Client: What is the starting design, and how does it sit on its target?
The target is small ribosomal subunit protein bS6 from Desulfuromonas: MRTYETIYIVHPEIVGDGYQAIVEKFKGILEGLKANVLKVDEWGTRKLAYPVKKQGRGTYVLMAYEAAADVIAELERRMRINENVIKFQTVLLENGYQETVPAAGETEGAEDVEEEVEDNE
The starting binder is a nanobody: EVQLVESGGGLVQPGGSLRLSCAASGFSILAYNMAWFRQAPGKEREGVSGIDALMGRTYYADSVKGRFTISSDNAKNTVYLQMNSLRPEDTAVYYCARGDEGGRSILRIRKDDYWGKGTLVTVSS

A model of the two together, with the target as the first chain:
């Protein structure tokens, strides 16, 4: 069990109950995979450094959670197939959960959908 | 716990109507794509209709277009299938399913889908 943060970006046209359903979906996916969800932090809609999937804006959501390493692959697979998620990135919190947003895990602008493995340092 | 409970099946004459219900618990139907499948005796399970309640999109197999209508009541976390102009070939066990994939894939079987126990629909004189 290690501590991770996943930031994902929701399509800016998704608002209200639909937006809440997406947030609840990914929290629920983590819970169903037996992760311990520590925080879901909604950062709101923001400008992107450059367009992602033809969007200049997106709604950011951060999840901090404890999980086995194989949970990350399944979470990211589920995000990759979701039409309403335009970008995501997961980072390992090497020292556990400390209520800080690590600058090293955040990528502005386009996101490479490839797996990020930072548990090696 | 994820549960899908189908109801509303029964015996009906050709040309009749039935309304199936799928009550979901343990998750929000807005968070997933929901579908109805059916399996007639001796046949493979096939997709009938699907709904993306989040985006307001519906999908139908060609064999049921114009006769069946899928809908949802998000407050009750329930999906419905209104079946009109029923034919003997509609006789099957109808299953509610939860899946992640949208578009045309909503009507295809996936390993990770959750399934209800089904409700029997018999269309016969």
């Amino acid at each position: 069990m290690r501590t991770y943060e996943t930031i994902y970006i929701v399509h800016p046209e998704i608002v209200g109950d639909g937006y809440q359903a997406i947030v609840e979906k990914f929290k629920g996916i983590l819970e169903g995979l037996k992760a311990n969800v520590l925080k879901v932090d909604e950062w709101g809609t923001r400008k992107l450094a450059y367009p992602v999937k033809k969007q200049g804006r997106g709604t950011y959501v951060l999840m901090a959670y404890e999980a086995a390493a194989d949970v990350i692959a399944e979470l990211e697979r589920r995000m990759r197939i979701n039409e309403n998620v335009i970008k995501f990135q997961t980072v390992l919190l090497e020292n556990g959960y400390q209520e800080t947003v690590p600058a090293a895990g955040e990528t502005e602008g386009a996101e490479d959908v490839e797996e990020e493995v930072e548990d090696n340092e | 716990e994820v549960q899908l409970v189908e109801s509303g099946g029964g015996l009906v004459q050709p040309g009749g109507s039935l309304r199936l219900s799928c009550a979901a618990s343990g998750f929000s139907i807005l968070a997933y794509n929901m579908a109805w499948f059916r399996q007639a005796p001796g046949k493979e399970r096939e997709g009938v209709s699907g709904i993306d309640a989040l985006m307001g999109r519906t999908y139908y197999a060609d064999s049921v277009k114009g006769r069946f209508t899928i809908s949802s009541d998000n407050a009750k976390n329930t999906v419905y299938l209104q079946m009109n102009s029923l034919r003997p070939e509609d006789t099957a066990v109808y299953y509610c399913a939860r899946g992640d994939e949208g578009g045309r894939s909503i009507l295809r079987i996936r390993k990770d889908d959750y399934w209800g126990k089904g409700t029997l629909v018999t269309v016969s004189s």

Consultant: All structures and binding effects here are computed, not measured. Numbering runs sequentially along each chain rather than by an antibody scheme.

In CDR1, A31 and Y32 lie against the target's helical K25, and A31 makes a backbone hydrogen bond to it. In CDR2, L54 meets the target's G18 and I22, M55 touches I14, and R57 forms a salt bridge with E83 in a loop. In CDR3, D100 pairs with the target's K25 and R78, and D112 with R77.

Client: What does D100L do in the binder's CDR3?

Consultant: The predicted effect is negative. D100 bridges the target's K25 and R78 and rests against R78 and I81. Leucine is similar in size but cannot pair with those charges, and the variant has no reliable pose.

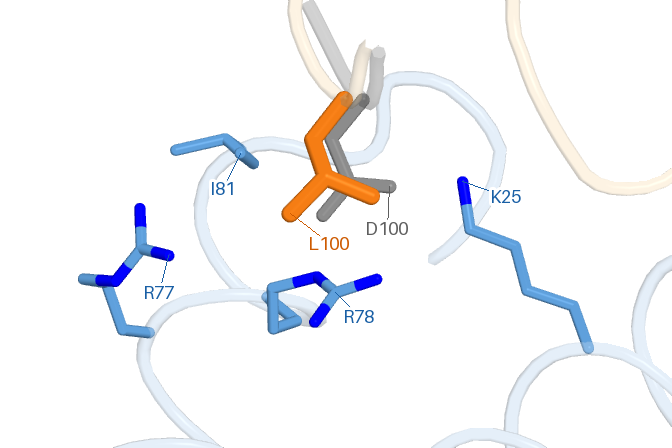
D100L is overlaid on the earlier pose near K25, R77, R78 and I81, with the old side chain gray, the new one orange and target residues blue. These views use one predicted model apiece and draw its polar contacts as dashes; the text counts only contacts that most of the models share.

Client: And D100I?

Consultant: It also scores below the starting design, with its placement uncertain. Isoleucine might suit the target's I81, but it presumably leaves K25 and R78 without their shared acidic partner.

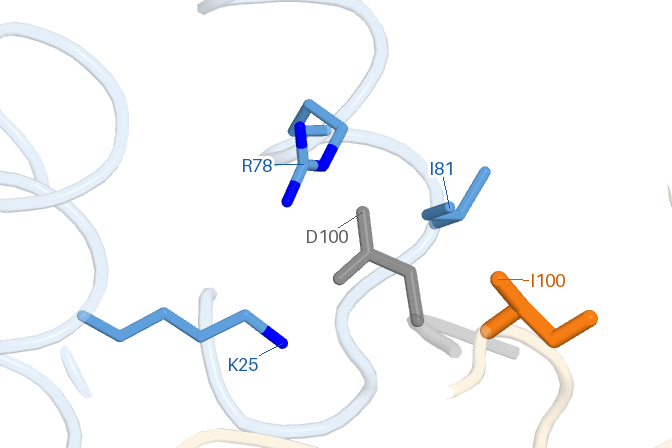
D100I is overlaid on the earlier pose beside the target's K25, R78 and I81.

Client: What about R57V in CDR2?

Consultant: The modelled interface deteriorates. Valine has neither the length nor the charge to replace arginine's salt bridge with the target's E83. That is a plausible cause, though no dependable pose emerges to confirm it.

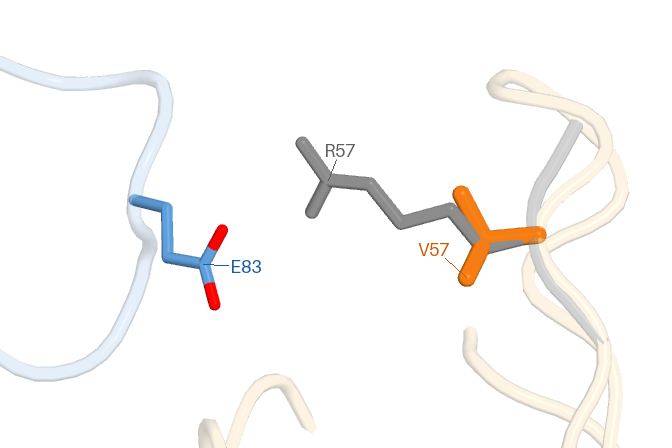
R57V is superimposed on the earlier pose with the target's E83.

Client: How does L30F fare in CDR1?

Consultant: This variant is expected to be a weaker binder. L30 only grazes the target's A21, and with phenylalanine the pose is uncertain, so the contacts offer little explanation.

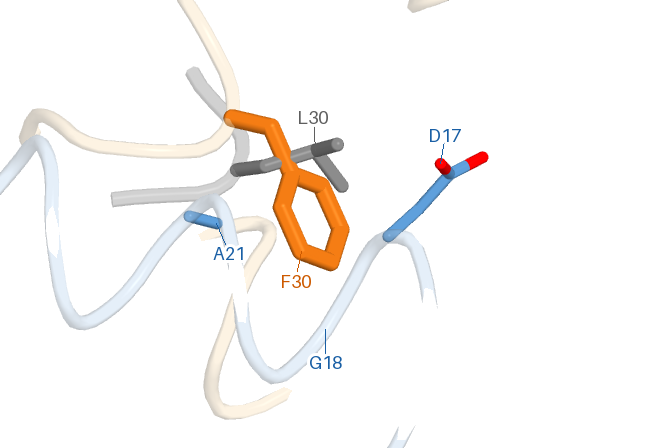
L30F is shown with the target's D17, G18 and A21.

Client: What happens with R57K?

Consultant: It scores below the starting design and has no convincing pose. Lysine keeps the positive charge, so pairing with the target's E83 may also depend on arginine's reach and its broad, hydrogen-bonding guanidinium group.

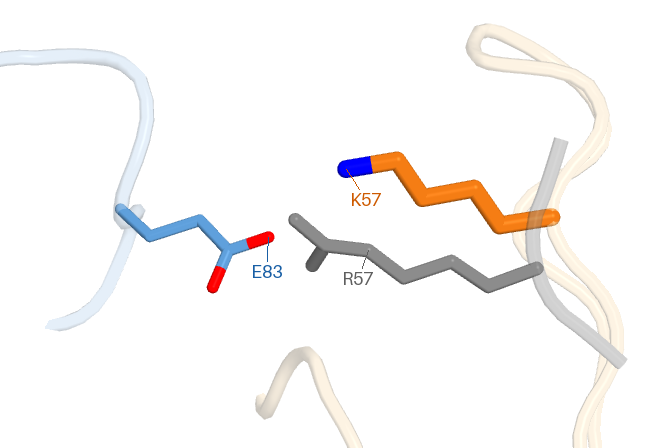
R57K is shown near the target's E83.

Client: And Y32W in CDR1?

Consultant: The modelled interface improves greatly, making this the best design so far. Tyrosine lies against the target's K25, whereas tryptophan covers both K25 and I29. Its larger ring system probably buries more of the lysine's hydrocarbon stem along with the nonpolar isoleucine. Elsewhere, the binder's D112 gains a salt bridge with R78, while L54 loses touch with G18.

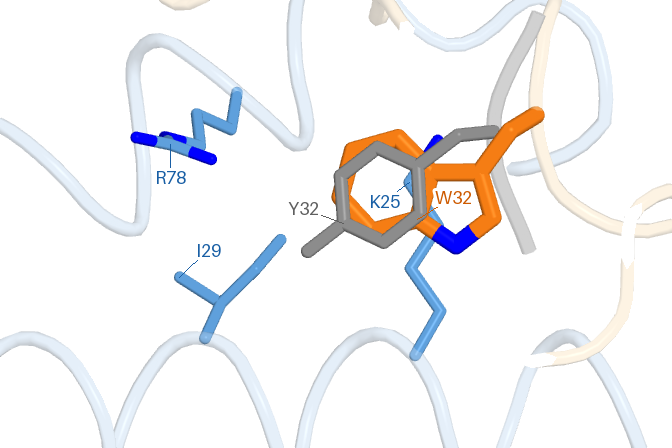
Y32W is shown with the target's K25, I29 and R78.

Client: With W32 in place, what does R57M do?

Consultant: The predicted effect is strongly negative. Methionine is long and flexible but uncharged, so it cannot form the salt bridge with the target's E83. The pose is unreliable, as with valine and lysine.

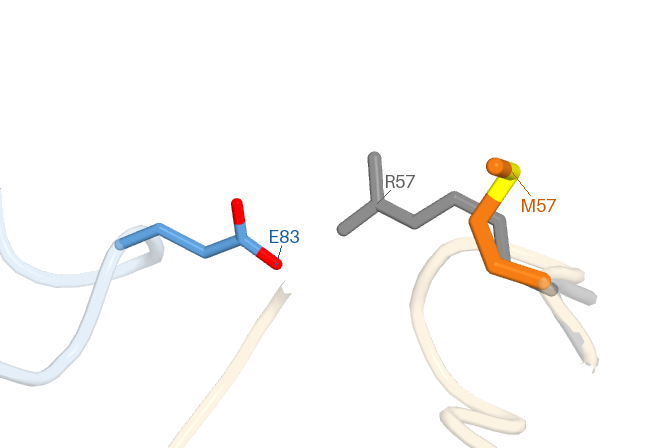
R57M is overlaid on the earlier pose near the target's E83.

Client: What about S28T in CDR1?

Consultant: It scores far below the best design so far. Serine only brushes the target's A21, while threonine settles against it, and the binder's L54 gains contact with I22. These gains do not explain the drop.

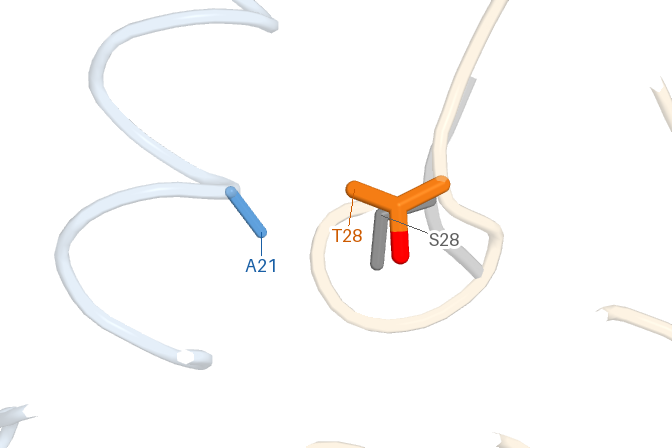
S28T is shown beside the target's A21.

Client: How does A31Y, in the same loop, turn out?

Consultant: A much weaker binder is expected. A31 nestles against the target's A21 and K25, with its backbone hydrogen-bonded to K25. The variant has no trustworthy pose, and I suspect there is too little room for a ring so close to the helix.

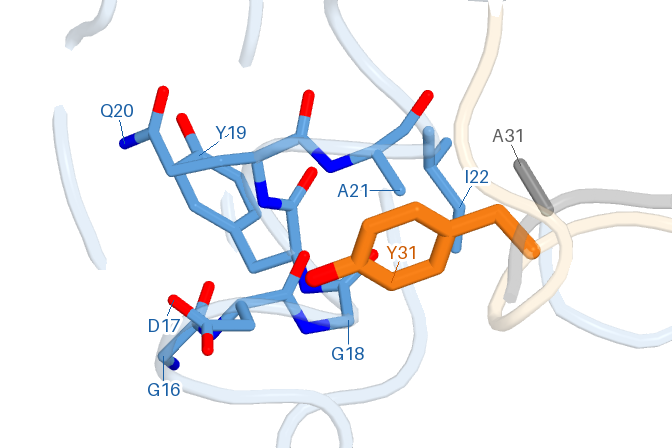
A31Y is superimposed on the earlier pose beside target residues G16 through I22.

Client: And D100N?

Consultant: The modelled interface deteriorates sharply, and the binder's placement becomes uncertain. Asparagine has nearly the shape of aspartate but cannot make its salt bridges to the target's K25 and R78. Together with the leucine and isoleucine results, this points to the negative charge as the essential feature.

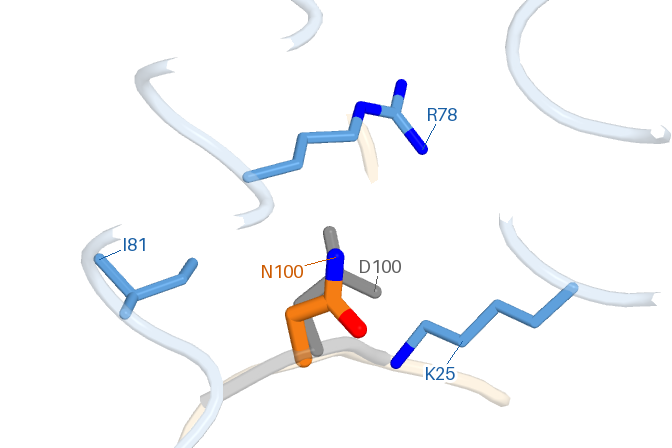
D100N is overlaid on the earlier pose with the target's K25, R78 and I81.

Client: What does D52R do in CDR2?

Consultant: The predicted effect is positive, and it joins W32 in the best design so far. D52 sits near the target's E83, placing like charges together. Arginine makes only glancing contact with E83 in this model, so relief of repulsion is the likelier explanation. The binder's E101 also gains a hydrogen bond to N82.

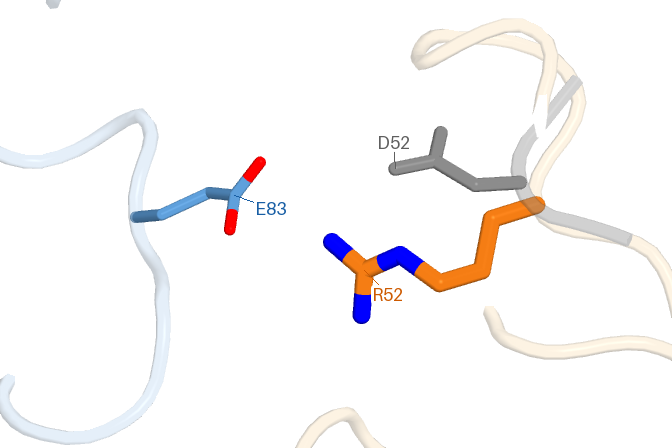
D52R is shown near the target's E83.

Client: What about S28L on that design?

Consultant: The modelled interface improves, so L28 is carried forward with W32 and R52. Serine by now touches the target's A21, but leucine extends to E24 as well. Nearby, the binder's L30 gains contact with G18 and A21, and A31 with I22, although E101 loses its hydrogen bond to N82. Leucine's longer nonpolar side chain may seat CDR1 along the helix in a way that the short, branched threonine cannot.

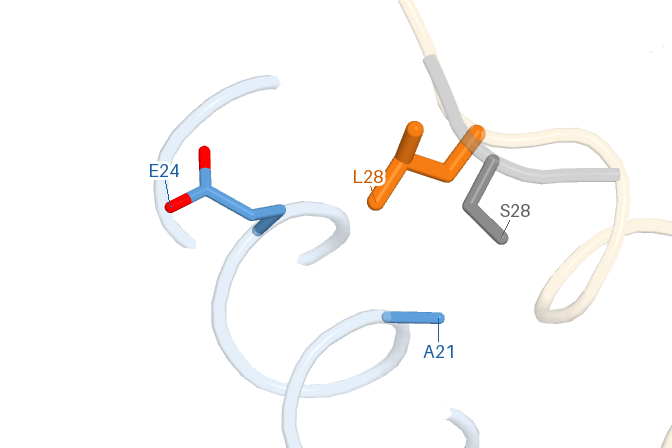
S28L is shown with the target's A21 and E24.

Client: And R52K?

Consultant: It scores about level with the best design so far, and R52 stays. Arginine now forms a salt bridge with the target's E83, whereas lysine makes no lasting contact. Losing that bridge costs little, which suggests that the earlier gain comes mainly from removing aspartate.

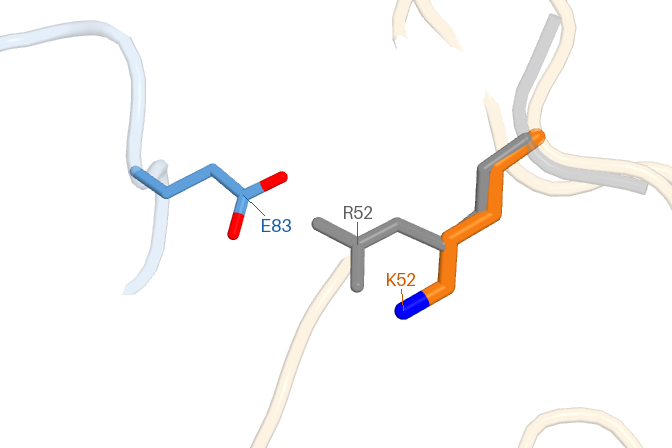
R52K is shown near the target's E83.

Client: How does L30F fare in this setting?

Consultant: The predicted effect is again negative. L30 now rests on the target's D17, G18 and A21, and phenylalanine touches the same residues. The rigid ring may fit less comfortably, but the contacts themselves reveal no cause.

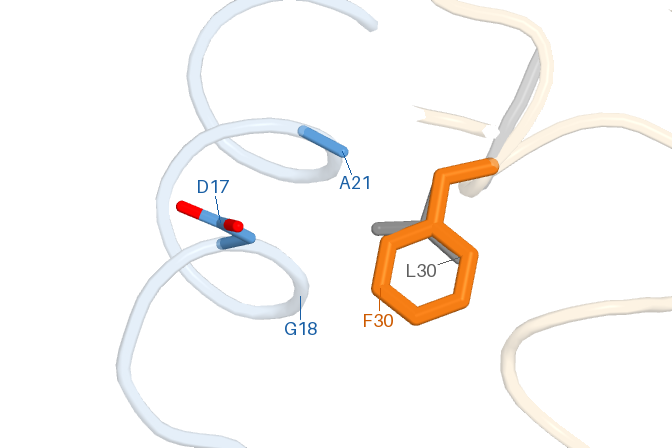
L30F is shown against the target's D17, G18 and A21.

Client: What happens with W32F?

Consultant: This variant is expected to be a far weaker binder. Phenylalanine keeps contact with the target's K25 but loses I29, supporting the idea that tryptophan's reach matters. The binder's R98 and R110 also come near the target's R78 and R77, respectively, which may add repulsion.

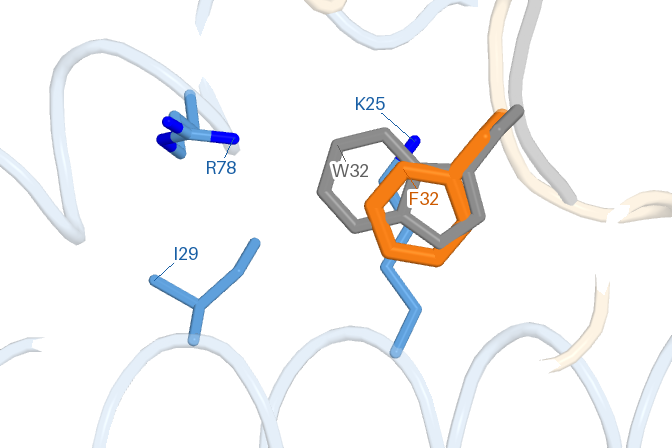
W32F is shown with the target's K25, I29 and R78.

Client: And W32Y, restoring the original residue?

Consultant: It scores far below the best design so far. Tryptophan's contacts with the target's K25 and I29 give way to an uncertain pose, so the design appears to depend on it even with L28 and R52 present.

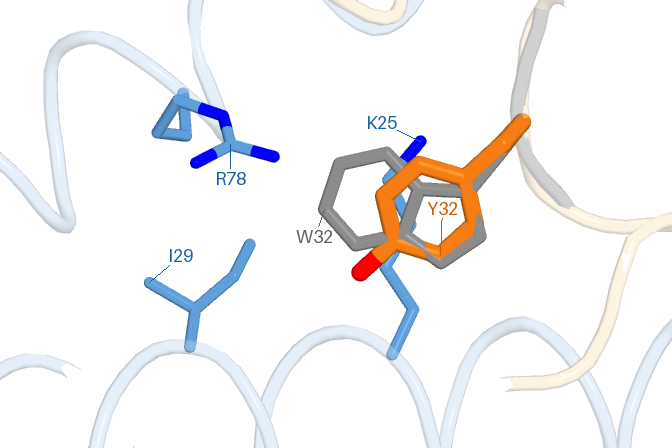
W32Y is shown near the target's K25, I29 and R78.

Client: What does A31P do?

Consultant: The modelled interface deteriorates markedly. Proline keeps alanine's contacts with the target's A21 and K25, including the backbone hydrogen bond, but loses I22, and the binder's L30 comes away from D17. Its ring may distort the loop. As with tyrosine, this close fit seems to tolerate a larger residue poorly.

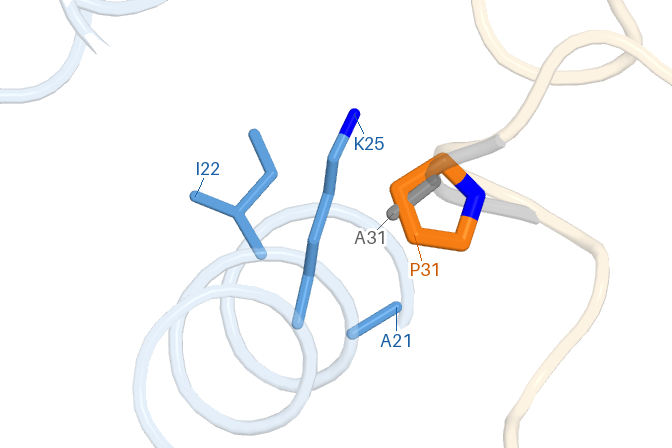
A31P is shown with the target's A21, I22 and K25.

Client: What about D112W in CDR3?

Consultant: The predicted effect is roughly neutral, and the swap is not kept. D112 pairs with the target's R77 and R78 but also lies near the acidic E74. Tryptophan finds no steady contact, while the binder's D113 takes up a salt bridge with R78 and E101 hydrogen-bonds to N82. Those contacts and the relief of repulsion may offset the loss.

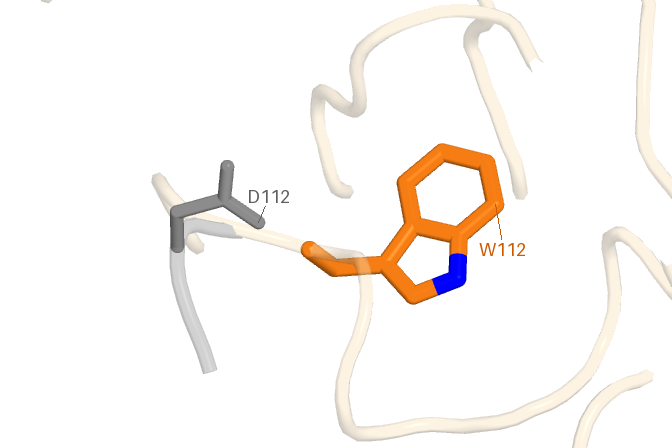
D112W is shown with the old binder laid onto the new pose and no target residue close enough to draw.

Client: Which design comes out best overall?

Consultant: The one combining S28L, Y32W and D52R. It scores far above the start, and its interface is modelled with confidence.
Its sequence is: EVQLVESGGGLVQPGGSLRLSCAASGFLILAWNMAWFRQAPGKEREGVSGIRALMGRTYYADSVKGRFTISSDNAKNTVYLQMNSLRPEDTAVYYCARGDEGGRSILRIRKDDYWGKGTLVTVSS

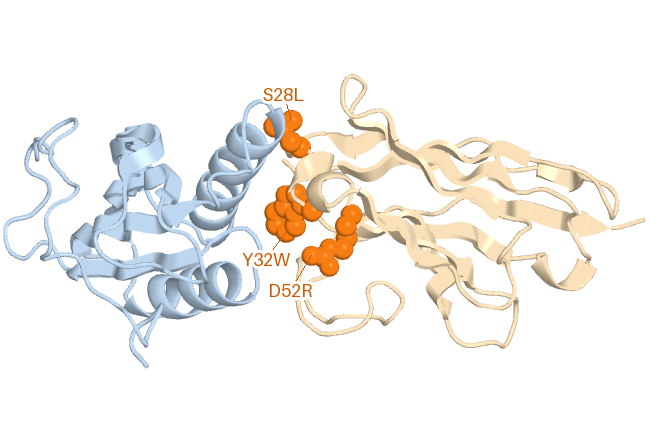
The final complex is shown with the target pale blue, the binder pale orange and the side chains that differ from the start as orange spheres.

Client: So what does this target want from a binder?

Consultant: The predictions favor close nonpolar packing along one helix, with matched charges beside it. In the binder's CDR1, that means tryptophan at 32 to span the target's K25 and I29, a small alanine at 31, and leucines at 28 and 30 against the helix around A21. They also favor aspartate at binder position 100, between the target's K25 and R78, and arginine at 57, facing E83. Position 52 accepts arginine or lysine, and the salt bridges from 112 appear replaceable.

The models argue against a neutral residue at 100, replacing the arginine at 57 even with lysine, and an acid at 52. In CDR1, they disfavor smaller aromatics at 32, tyrosine or proline at 31, phenylalanine at 30 and threonine at 28.